Designing a minibinder for the putative monooxygenase ycnE

The starting design is a helical minibinder of 64 residues, set against the putative monooxygenase ycnE from Eubacteriales.

Target: MYGINVIYTMKPGKREEFLAGVTASGAQAAVRREEGCLQYDYFTSVDDPDKLLLLEKWTTRETQKVHMGQPHMALIQEVKDRYAADTILETYDLP

Starting design: SQERHARLAPVMYRLFLQGDPGAEAEYVRLSEGLTQADWQNVPRNLARVLKEAEARGEEPDLFR

The binder's third helix supplies most of the contact: W39, Q40, P43, R44, L46 and A47 lie along the target's largely helical stretch from K65 to D81, with Q40 also reaching target L89 on a strand. From the binder's first helix, M12 and L17 touch target G69 and P71. In its closing loop, L62 rests on target P71 and L75, and F63 on target G26, A30, H72 and L75.

All structures and effects here are computed, not measured, and come from predicting each complex and scoring its interface. Each mutant is compared with its parent, the best design so far. Residues belong to the binder unless marked as the target's.

1. What does F16→L do in the first helix, where F16 has no lasting contact with the target? The mutation is predicted to be advantageous, and this mutant becomes the parent. L16 now rests against target P71. The smaller, branched side chain may fit beside the proline ring more easily than a flat phenyl group does.

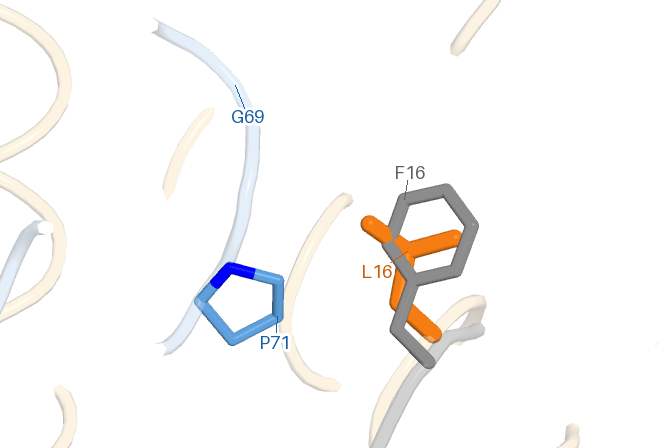
F16→L beside target G69 and P71, with the old side chain in gray, the new one in orange and target residues in blue. Dashes in these pictures mark polar contacts in a single prediction; the text counts only contacts that most of the models share.

2. R44, in the third helix, lies against target Q77 and forms a salt bridge with target D81; how does R44→H fare? It scores below the parent and is dropped. H44 still touches target Q77, but the salt bridge is gone, probably because histidine is shorter and mostly uncharged at neutral pH.

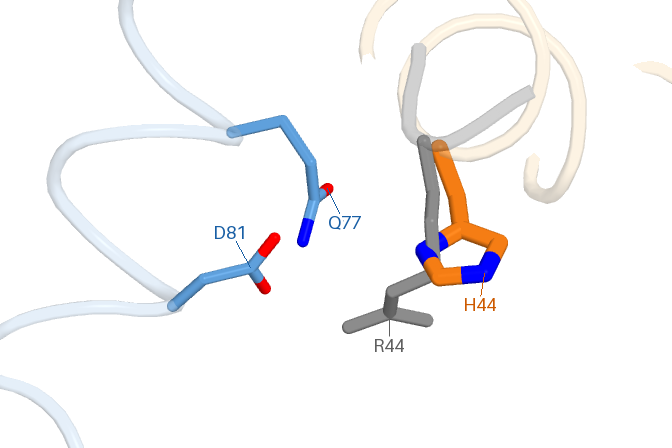
R44→H with target Q77 and D81.

3. What follows from A47→R, one turn further along, where the alanine's methyl group meets target A74? The change is predicted to be severely damaging, so A47 stays. No reliable placement of the binder emerges, leaving no new contacts to read. A long, charged side chain may be hard to accommodate where the two helices come so close.

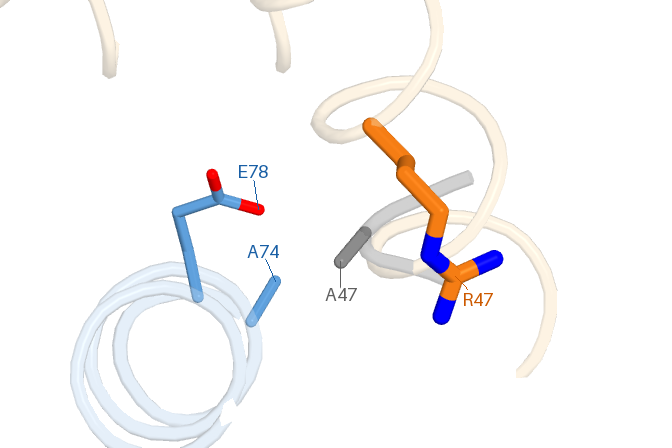
A47→R near target A74 and E78.

4. How does R44→S compare with the arginine, which contacts target Q77 and D81? The mutant scores far below the parent and is set aside. Its position on the target is uncertain. Serine has neither the charge to pair with target D81 nor much length to lay against target Q77, which could explain a heavier cost than histidine's.

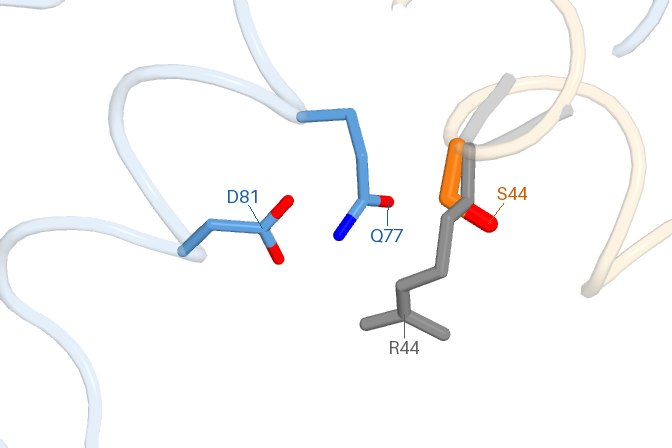
R44→S laid onto the parent's pose, with target Q77 and D81.

5. P43 sits in the third helix against target M68, M73 and Q77; what is the effect of P43→W? It is predicted to be strongly advantageous and is carried forward. W43 keeps those neighbors and adds a hydrogen bond to the backbone of target M68. Elsewhere, A47 meets target E78, K51 forms a salt bridge with that glutamate, and Q36 takes over from Q40 against target L89. Q36 loses a hydrogen bond to target Y2, and W39 leaves target K65. The indole probably fills the site better while supplying a donor that proline lacks, and removing proline may also steady the helix.

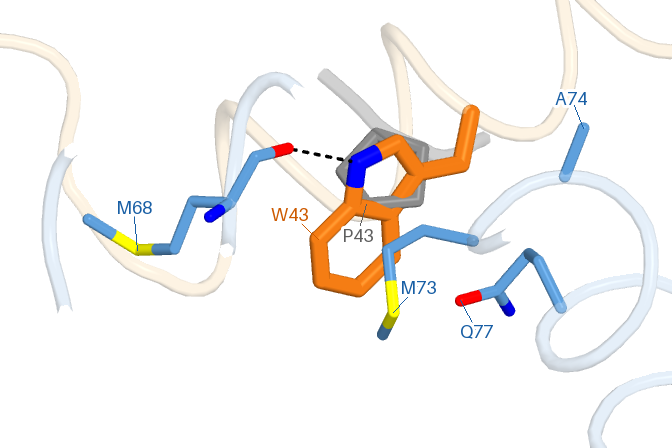
P43→W among target M68, M73, A74 and Q77.

6. What happens with Q36→N and W43→V together, given that Q36 touches target L89 and W43 sits among target M68, M73 and Q77? The pair scores far below the parent and is discarded. The complex cannot be modelled with confidence. Valine's small side chain cannot donate the hydrogen bond, a plausible cause, but the shorter amide at 36 may share the blame.

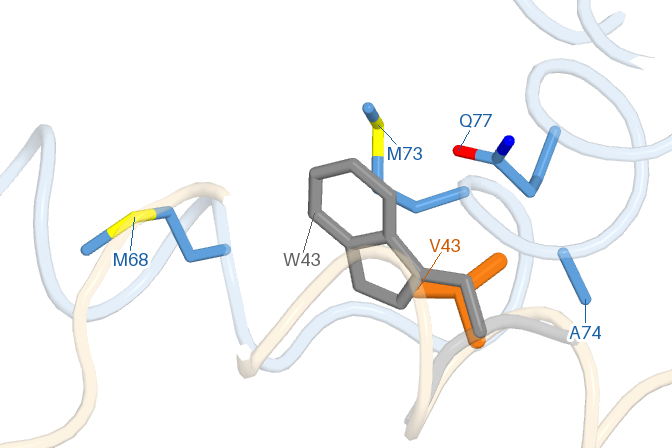
W43→V superposed on the parent's pose, with target M68, M73, A74 and Q77.

7. Q36 lies on target L89 and the loop residue L62 on target L75; where do Q36→T and L62→F leave the design? Together they are predicted to be very damaging, and the parent stands. No dependable binding arrangement is found. Threonine may fall short of the strand, or phenylalanine may crowd the loop contact; this mutant cannot separate the two.

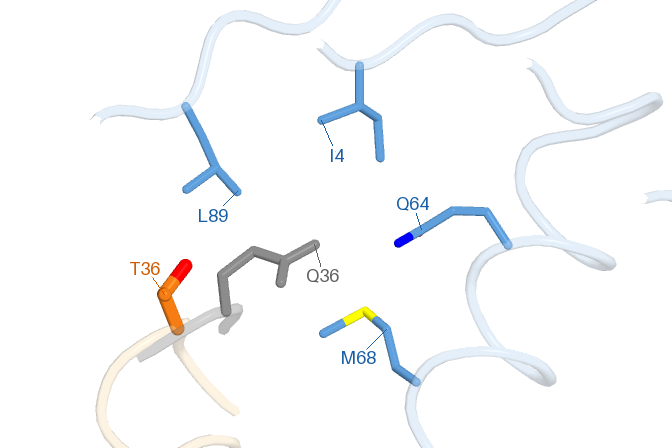
Q36→T with target I4, Q64, M68 and L89.

8. What comes of L17→A with L46→F, when both leucines touch target P71 and L46 also touches target A74? This mutant falls far below the parent, so both leucines remain. How it would sit is unclear. Trimming one side chain while enlarging another may spoil the nonpolar fit around the target's proline, though neither mutation is tested alone.

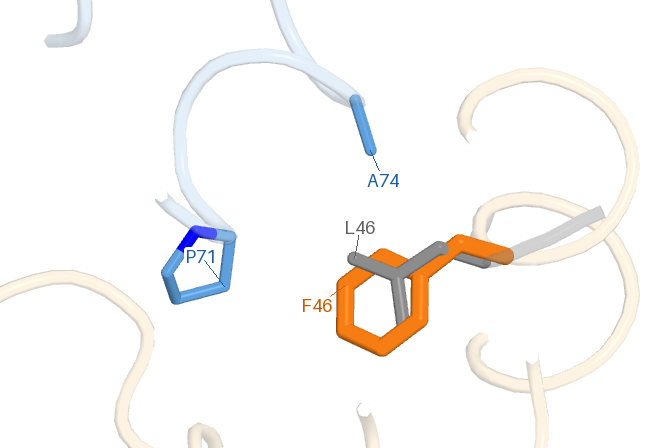
L46→F next to target P71 and A74.

9. R44 pairs with target D81, while F63 lies against target G26, A30, H72 and L75; how do R44→E and F63→W perform? They are predicted to be highly damaging and are not kept. E44 still touches target Q77 and D81, but now puts a negative charge beside the aspartate. W63 retains the old contacts and extends to target S25 and A27. Repulsion in place of a salt bridge is the likelier cause, given the earlier results at 44, and the tryptophan's own effect is unknown.

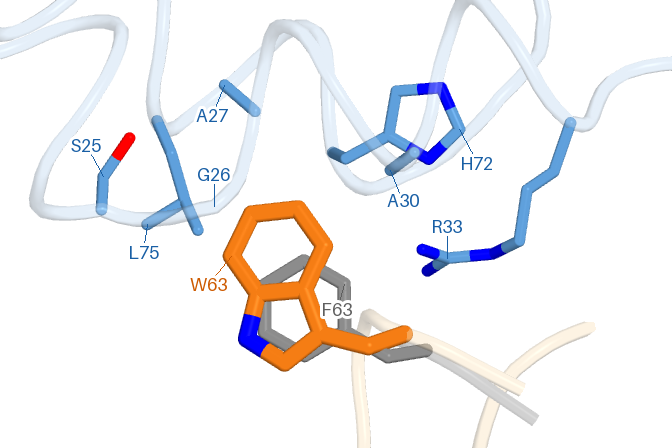
F63→W among target S25, G26, A27, A30, R33, H72 and L75.

10. What if R44→P and A47→M replace the arginine against target Q77 and D81 and the alanine against target E78? The result scores far below the parent, which is retained. The prediction offers no trustworthy pose. Proline removes the positive charge and may distort the helix, while methionine may be too bulky, as arginine seemed to be at 47.

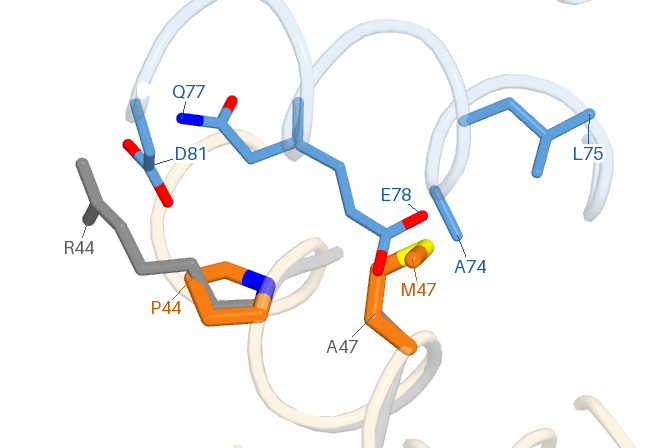
R44→P and A47→M laid onto the parent's pose, with target A74, L75, Q77, E78 and D81.

11. Y27 in the second helix just grazes target G69, and A47 rests on target E78; what do Y27→S and A47→G bring? The combination is predicted to be damaging and is left behind. S27 makes no consistent contact and G47 only brushes target A74, although L62 picks up target P71. Lost packing and glycine's tendency to loosen helices could both contribute.

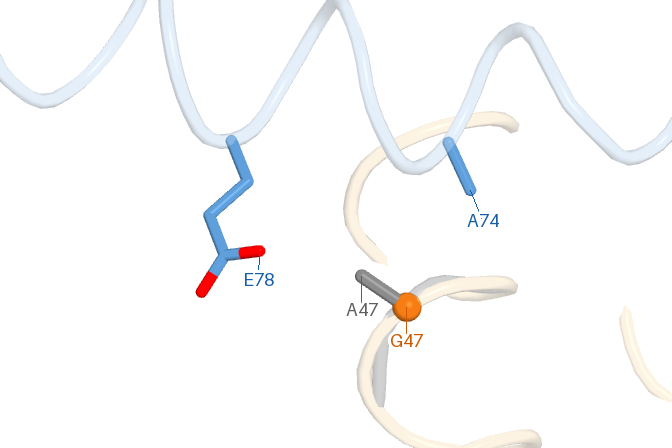
A47→G beside target A74 and E78.

12. How does the design respond to Q40→E and W43→Y, where Q40 touches target Q77 and W43 hydrogen bonds to the backbone of target M68? The pair is predicted to be tolerated, scoring about level, and the parent is unchanged. Y43 preserves the hydrogen bond and the packing, and also reaches target A74. E40 stays against target Q77 and forms a salt bridge with target K80, while the bridge from K51 to target E78 disappears. Tyrosine appears able to fill tryptophan's role, and the salt bridges may offset each other.

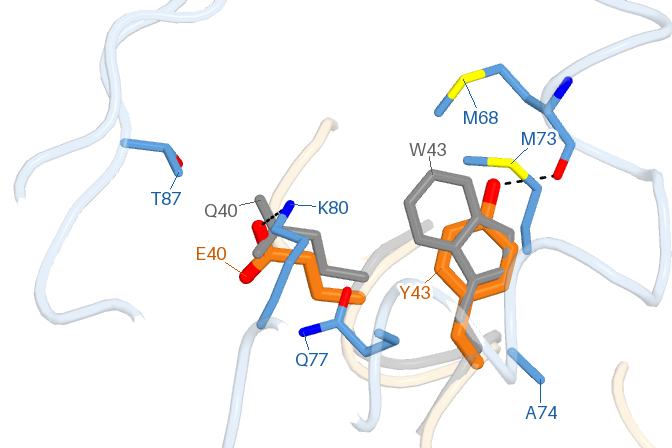
Q40→E and W43→Y with target M68, M73, A74, Q77, K80 and T87.

13. P10 in the first helix has no regular partner on the target, and Q36 lies against target L89; what results from P10→E and Q36→Y? The mutant scores above the parent and takes its place. Y36 keeps the contact with target L89 and adds a hydrogen bond to target K80, while E10 remains off the interface. A ring tipped with a hydroxyl seems suited to this mixed nonpolar and polar site, but replacing a helical proline could also help, so the credit cannot be assigned.

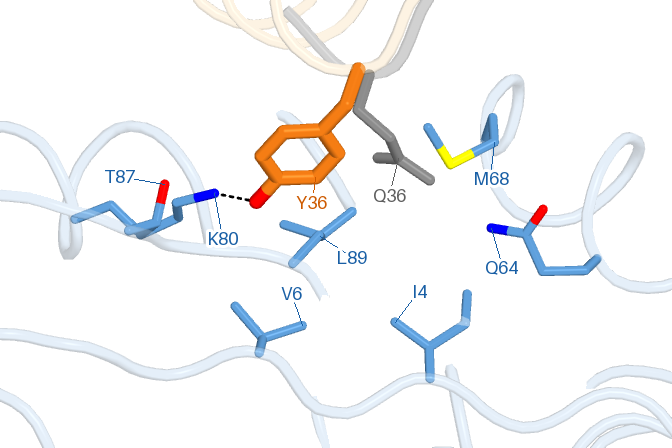
Q36→Y with target I4, V6, Q64, M68, K80, T87 and L89.

14. What does W43→N do where tryptophan covers target M68, M73 and Q77 and bonds to the backbone of target M68? The mutation is predicted to be damaging, and W43 is kept. N43 preserves the hydrogen bond but no longer packs against target M68. Y27 also loses target G69, and R44 loses target Q77. This suggests that the ring's broad surface matters as well as its donor.

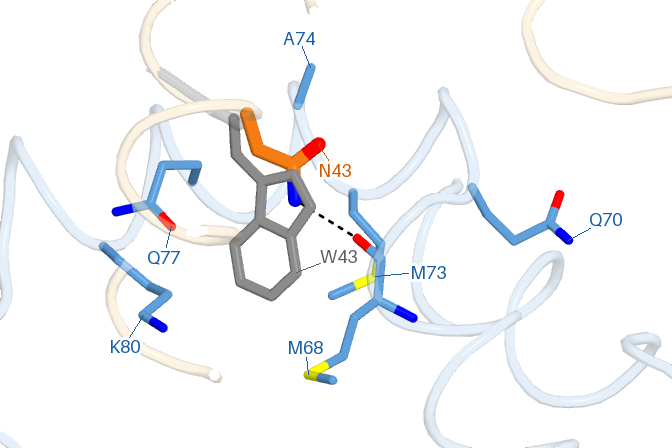
W43→N among target M68, Q70, M73, A74, Q77 and K80.

15. Q18 lies in a loop without sustained target contact; what is the effect of Q18→E? It scores about the same as the parent and is not adopted. E18 likewise stays clear of the target, so the added charge probably has little to attract or repel.

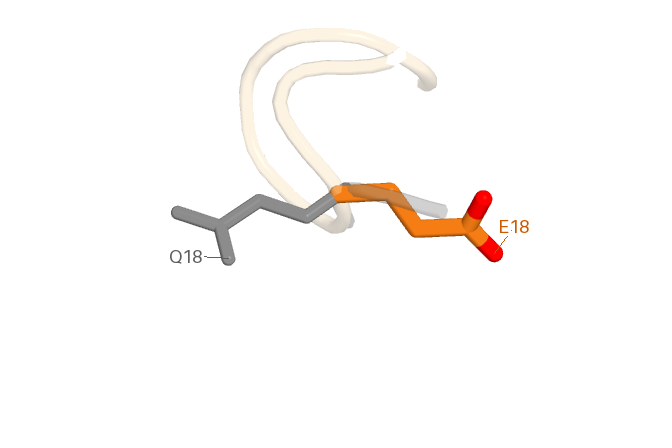
Q18→E, with no target residue close enough to be drawn.

16. What about L16→Y and E54→A, changing the leucine on target P71 and a third-helix glutamate outside the interface? Together they are predicted to be tolerated, with no real gain, so the parent continues. Y16 rests on target P71, and L17 also comes into contact with it. The site can evidently accommodate a ring in this setting, so size alone is unlikely to explain why leucine outscored phenylalanine.

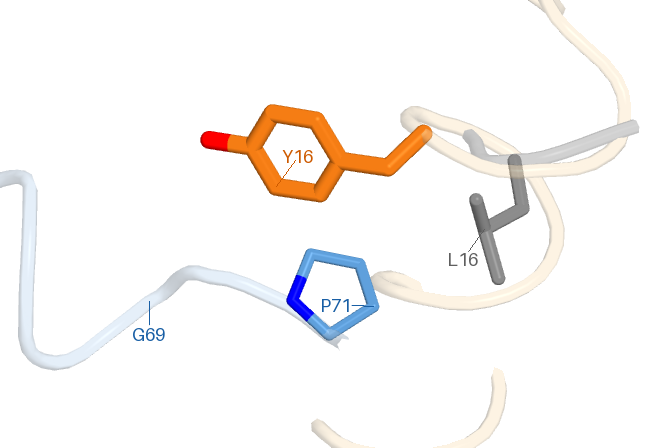
L16→Y beside target G69 and P71.

17. How does R44→K fare, given the arginine's packing against target Q77 and D81 and its salt bridge to the latter? The mutant scores roughly even with the parent, which keeps R44. K44 reproduces both packing and bridge, though Q40 slips off target Q77. With the other variants at 44, this points to a need for positive charge on a long side chain.

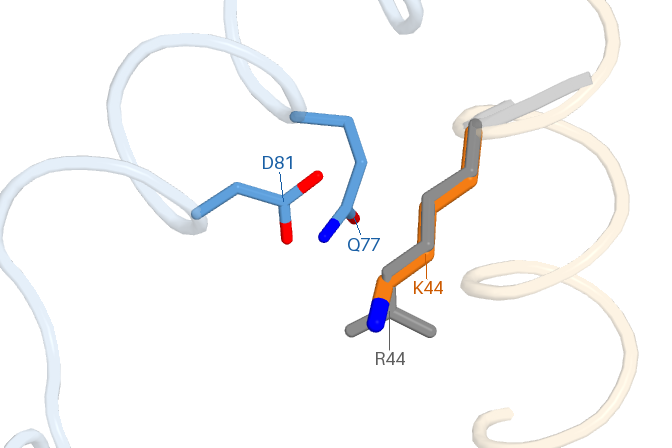
R44→K with target Q77 and D81.

18. W39 covers target M68 and G69, and L46 meets target P71 and A74; what happens with W39→L and L46→W? The exchange is predicted to be severely damaging and is rejected. L39 touches only target M68, while W46 spreads over target G69, P71, M73 and A74. Y13 gains target P71, L16 gains target G69, and Y27 hydrogen bonds to the backbone of target K65. However, M12 leaves target G69, Q40 leaves target Q77, and Y36 loses its hydrogen bond to target K80. Moving the bulk along the helix may shift the binder into a poorer fit despite the new contacts.

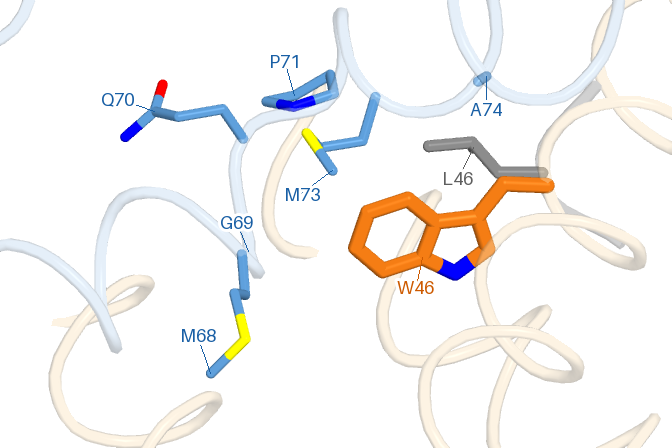
L46→W with target M68, G69, Q70, P71, M73 and A74.

The best design overall is mutant 13, carrying P10→E, F16→L, Q36→Y and P43→W. It scores far above the starting design, and its interface is predicted with confidence.

Final design: SQERHARLAEVMYRLLLQGDPGAEAEYVRLSEGLTYADWQNVWRNLARVLKEAEARGEEPDLFR

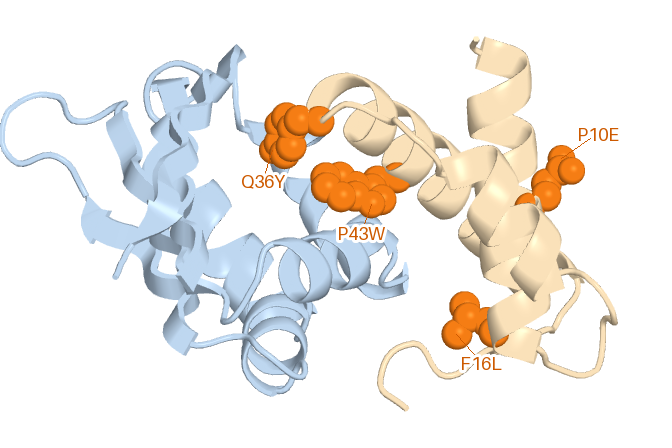
The whole final complex, with the target in pale blue, the binder in pale orange and side chains that differ from the start as orange spheres.

The predictions favor a binder whose third helix carries the interface. Position 43 does best with a large aromatic side chain that covers target M68, M73 and Q77 and donates a hydrogen bond to the backbone of target M68: tryptophan, or tyrosine as tested alongside E40. Position 44 calls for arginine or lysine opposite target D81. Alanine is the best residue tried at 47, and K51 pairs with target E78 nearby. Tyrosine at 36 links target L89 and K80, although its benefit is seen only together with E10.

Around this core, the favored design has L16 and L46 against target P71, W39 over target M68 and G69, and the loop residues L62 and F63 against target L75. Positions 18 and 54 appear more forgiving. The predictions argue against a short, neutral or acidic residue at 44, a small one at 43 and a long one at 47. On the less direct evidence of paired mutations, they also discourage glycine at 47 and an aromatic ring at 46.